Biochemist: The target is the ribonuclease VapC from Gemmatimonadota, and the binder is an antibody Fv, each chain numbered sequentially.

Target: MIPAGTPILLDTNILIYLARGGAASERLEARFGLRSRPLTPWISVVTVGEMLAFAERNSWGRRRVDAMQQLISELVVVDIRTDAVLHAYAAVDTHMTRAGTRMDQQNDVWIAATASAMGAVLLTTDRDFDPLHPTHLKREWIDPQSLS

Starting Fv: VH: QVQLQQSDAELVKPGASVKISCKASGYTFNDYQFHWVKQKPEQGLEWIGYINLYNGFTKYNEKFKGKATLTADKSSSTAYMQLNSLTSEDSAVYFCKMRQLIYWGQGTTLTVSS VL: DIVMTQSQKFMSTSLGNRVSVTCKASQNVITPVAWFQQKPGQSPKTLIYSASKRYSGVPDRFTGSGSGTDFTLTINNVQSEDLAEYFCQQVYNSPYTFGGGTKLEIK

Where is the site?

Structural biologist: It spans the target's G33–P41 loop, the helix before it, W42 and the Q70–V76 stretch. Every structure and outcome here is a prediction, with no binding measurements behind it.

Biochemist: What does heavy R99F do in the first round?

Structural biologist: Computed binding goes down sharply. In CDR-H3, arginine hydrogen-bonds to the backbone of target R35 and R37. Phenylalanine's ring cannot donate those bonds, which probably explains why no reliable complex emerges.

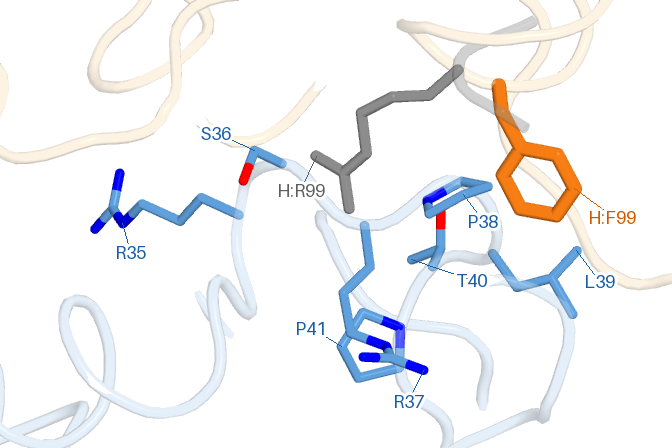
Heavy R99F beside target R35–P41, with the old side chain gray, the new one orange and the target blue. In every panel, a dashed line is a polar contact in that particular model; the text goes by what most predictions agree on, which may be fewer bonds.

Biochemist: And heavy F29V + light Y96R?

Structural biologist: The pair is predicted to bind more weakly, with an uncertain placement. Heavy F29 only grazes target W42 and light Y96 has no consistent contact, so lost contacts hardly explain it.

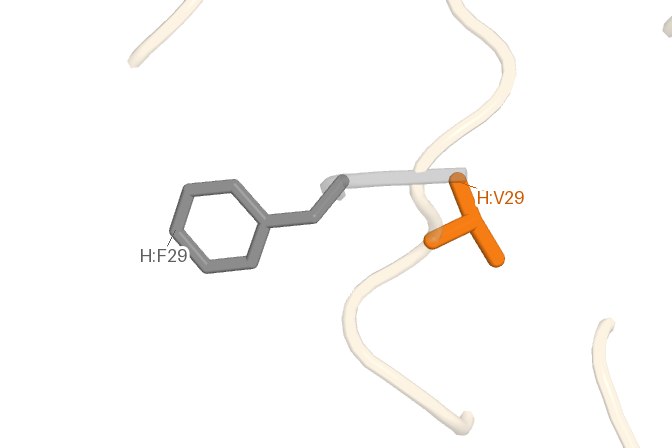
Heavy F29V laid onto the template's pose, with no target residue near enough to draw.

Biochemist: What about heavy Y50H, in CDR-H2?

Structural biologist: Computed binding stays about level. Histidine rests against target E74, which tyrosine merely brushes, and heavy N52 and Y54 gain hydrogen bonds to the target backbone. The template stays unchanged despite these additions.

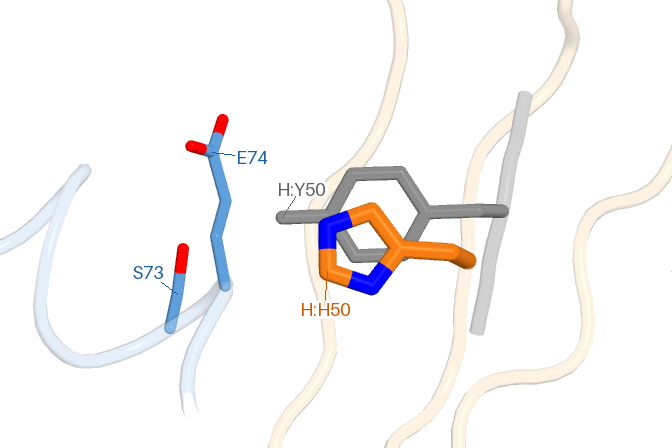
Heavy Y50H with target S73 and E74.

Biochemist: Heavy F29G + Y32A + F57N?

Structural biologist: It is predicted to bind about as tightly, and is not kept. The shortened positions 29 and 32 let go of target W42 and V76. Position 57 trades aromatic contact with target Q70 and S73 for a hydrogen bond to S73's backbone. Elsewhere one hydrogen bond forms and two break, so the changes may offset each other.

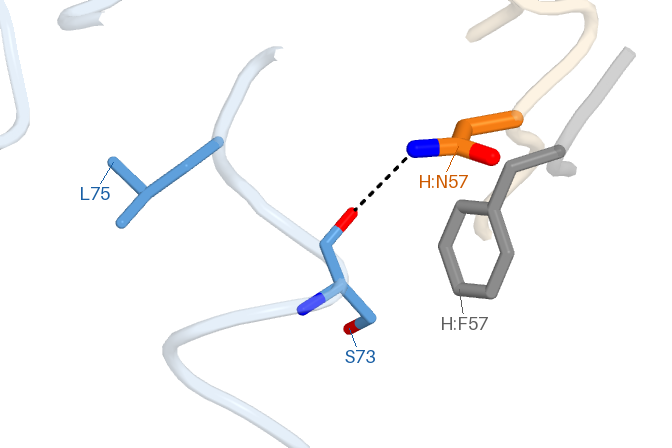
Heavy F57N near target S73 and L75, with the old binder laid onto the new pose.

Biochemist: How does heavy D31H + Q33K + Q100I fare?

Structural biologist: It is predicted to bind far more weakly and has no trustworthy pose. In the template, heavy D31 hydrogen-bonds to target T40, Q33 to E74's backbone, and Q100, through its own backbone, to P38. Any of the swaps could disturb this polar network.

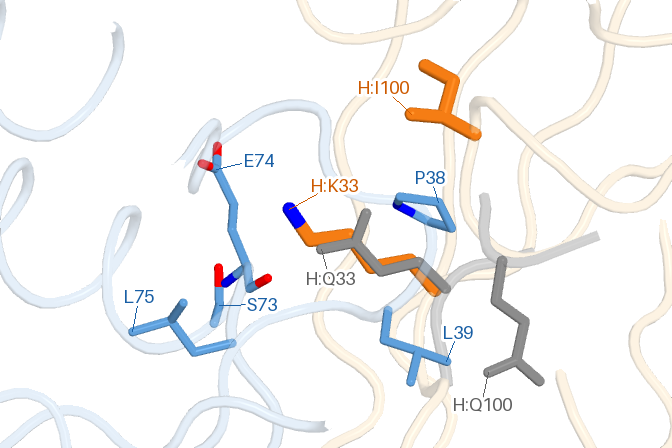
Heavy Q33K + Q100I laid onto the template's pose, near target P38, L39 and S73–L75.

Biochemist: And heavy N52F?

Structural biologist: Computed binding goes up, making this the template. Asparagine's hydrogen bond to target S73's backbone gives way to a ring lying against E74, L75 and V76. Covering this partly nonpolar patch seems to outweigh that loss, along with the loss of heavy Q33's bond to E74 and Q100's to P38.

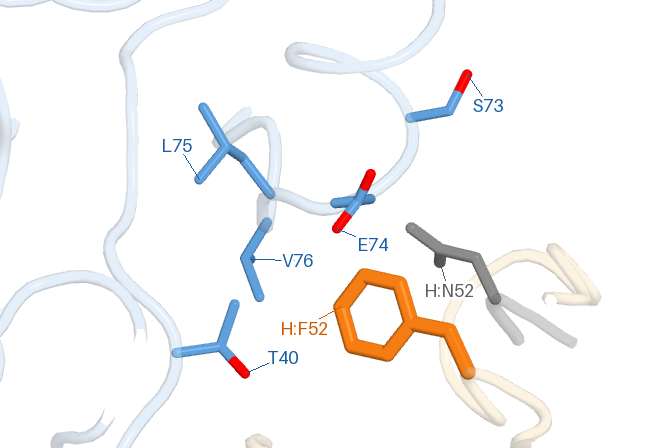
Heavy N52F with target T40 and S73–V76.

Biochemist: What follows from heavy F52V + Y54W + light P32L?

Structural biologist: Computed binding goes down steeply, leaving no dependable structure. Valine may not span the patch that heavy F52 covers. Tryptophan lacks the hydroxyl of heavy Y54, which hydrogen-bonds to target V77's backbone, and leucine may crowd target E29, where light P32 rests. The effects cannot be separated.

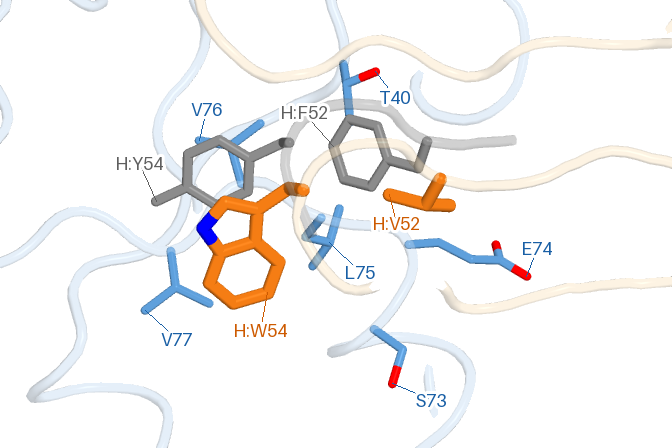
Heavy F52V + Y54W with target T40 and S73–V77.

Biochemist: Heavy D31N + F52N + Y54N?

Structural biologist: This is predicted to bind much more weakly, with its position unresolved. It removes two rings that touch target V76 and neutralizes the aspartate at target T40. The starting design already has asparagine at 52, so that reversal alone seems insufficient.

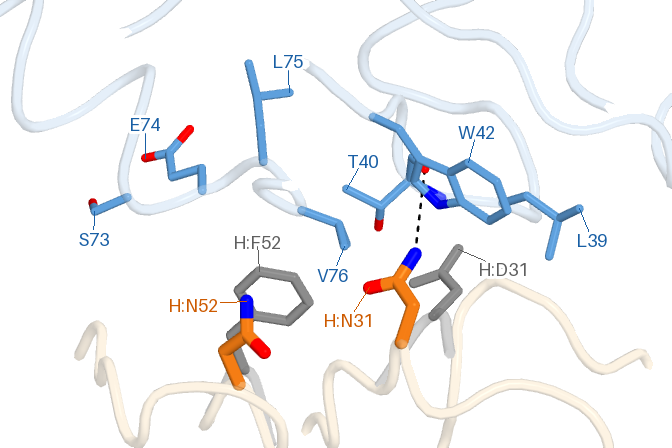
Heavy F52N + D31N with target L39, T40, W42 and S73–V76.

Biochemist: And heavy F52D + R99K?

Structural biologist: Computed binding goes down a long way, and the docking is uncertain. Aspartate would put negative charge beside target E74. Lysine keeps arginine's charge but lacks its branched tip, which here bonds to the backbone of target L34, R35 and R37. Either could be responsible.

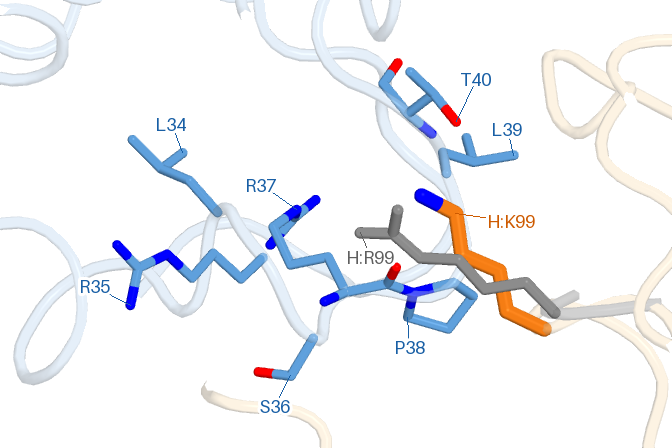
Heavy R99K laid onto the template's pose, beside target L34–T40.

Biochemist: What about light I30M + S50L?

Structural biologist: The variant is predicted to bind far more weakly, and no clear arrangement appears. In CDR-L1, I30 nestles against target E26 and A30, while S50 in CDR-L2 hydrogen-bonds to target S36. Leucine adds bulk and removes that hydroxyl, though the more flexible methionine could also matter.

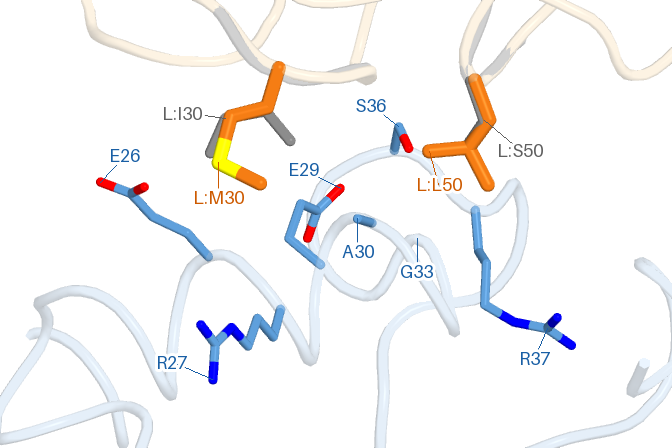
Light I30M + S50L laid onto the template's pose, near target E26, E29, A30 and S36.

Biochemist: Heavy F52M + light P32A + light K53N?

Structural biologist: It is predicted to bind much more tightly and becomes the template. Oddly, all three positions touch less: heavy M52 keeps only target E74, light A32 skims E29 and S36, and light N53 scarcely reaches M1. However, light I30 and Y92 now meet target E29. Perhaps the light chain settles closer to that helix, but no single swap can be credited.

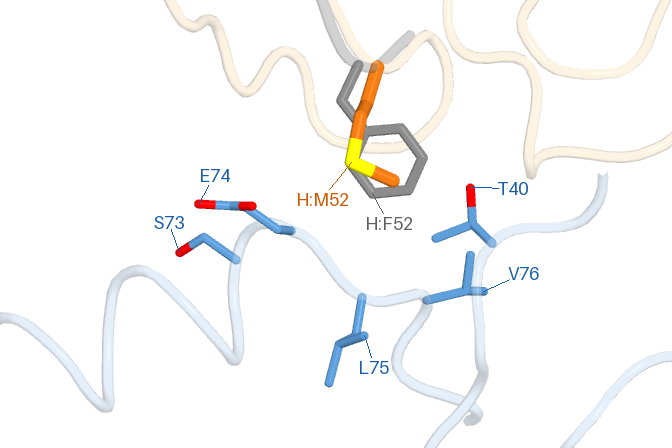
Heavy F52M with target T40 and S73–V76.

Biochemist: And heavy Y54N + Q100E?

Structural biologist: Computed binding goes up, and both swaps join the template. Position 54 loses its bond to target V77. Where Q100 simply touches target P38, E100 makes a backbone-to-backbone bond with it and contacts L39. Heavy D31 gains contacts with target L39 and T40, and Y32 with V76. A better-seated heavy chain may be the reason.

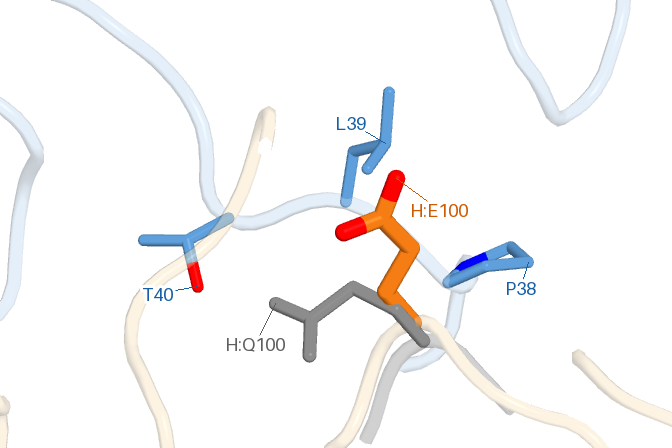
Heavy Q100E with target P38, L39 and T40.

Biochemist: What does heavy Y50H do in this template?

Structural biologist: Computed binding is essentially unchanged, so tyrosine stays. Both rings only graze target E74. CDR-H1 contacts reshuffle around target L39, T40, W42 and V76 without evident benefit.

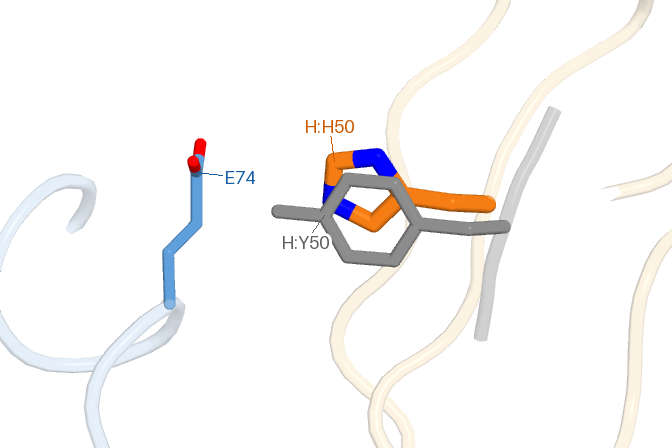
Heavy Y50H beside target E74.

Biochemist: Heavy F57Y + light Y49R?

Structural biologist: Together they are predicted to bind far more weakly, with no settled pose. Heavy 57 adds a hydroxyl to the ring lying against target Q70, S73 and E74. Light Y49, a framework residue, covers target A4, R37 and P38. Arginine there would lose the ring and might repel R37, though neither swap is isolated.

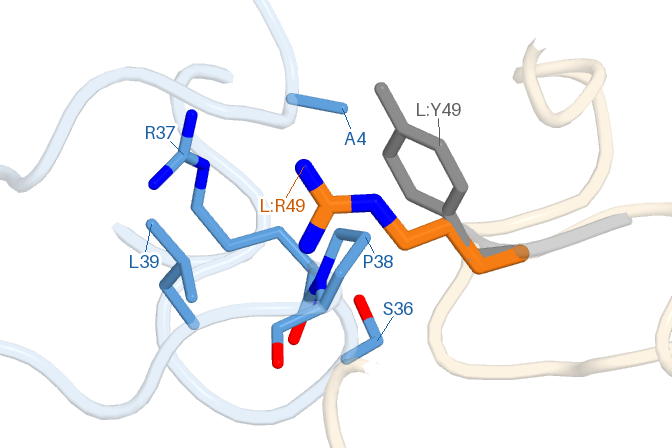
Light Y49R laid onto the template's pose, near target A4 and S36–L39.

Biochemist: And heavy R99G?

Structural biologist: Computed binding goes down greatly. Arginine bonds to the backbone of target L34, R35 and R37, and also to T40. Glycine has no side chain to do this, and the Fv adopts a different pose, where it just brushes target A99.

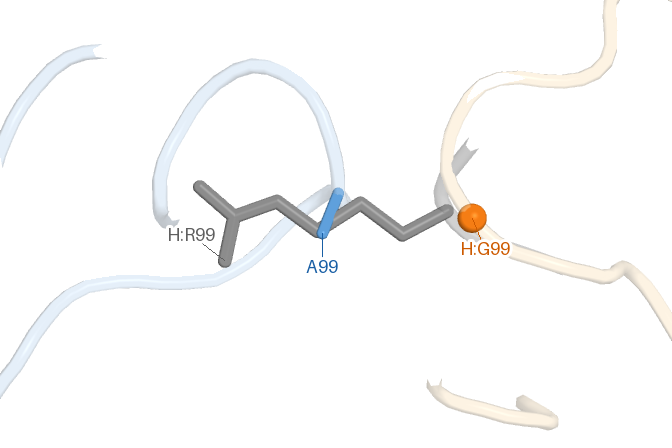
Heavy R99G near target A99, with the old binder laid onto the new pose.

Biochemist: Which design comes out best?

Structural biologist: The template carrying heavy N52M + Y54N + Q100E and light P32A + K53N. It is predicted to bind much more tightly than the start, with a confidently modelled interface.

Final Fv: VH: QVQLQQSDAELVKPGASVKISCKASGYTFNDYQFHWVKQKPEQGLEWIGYIMLNNGFTKYNEKFKGKATLTADKSSSTAYMQLNSLTSEDSAVYFCKMRELIYWGQGTTLTVSS VL: DIVMTQSQKFMSTSLGNRVSVTCKASQNVITAVAWFQQKPGQSPKTLIYSASNRYSGVPDRFTGSGSGTDFTLTINNVQSEDLAEYFCQQVYNSPYTFGGGTKLEIK

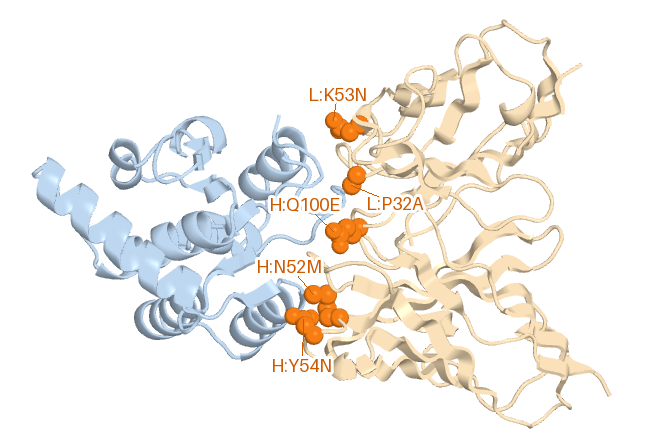
The final complex, with the target pale blue, the binder pale orange and changed side chains as orange spheres.

Biochemist: So what does this target want?

Structural biologist: Above all, the predictions favor arginine at heavy 99, donating hydrogen bonds to the target's L34–T40 loop. Around that loop they retain heavy D31 at T40, heavy E100's backbone at P38, a small hydroxyl at light 50 for S36, and aromatic light Y49 and Y55 against P38. Light Y92 and N93 hydrogen-bond to target R35.

On the flanks, they favor nonpolar light I30 against the E26–A30 helix, with a small alanine at light 32. Heavy 52 does well with phenylalanine or methionine near target E74, which also forms a salt bridge with heavy K59. Heavy 50 accepts tyrosine or histidine.

Avoid replacing heavy R99. Acid at heavy 52, positive charge at light 49 and bulk at light 32 or 50 also look unfavorable, though each appears only alongside other swaps.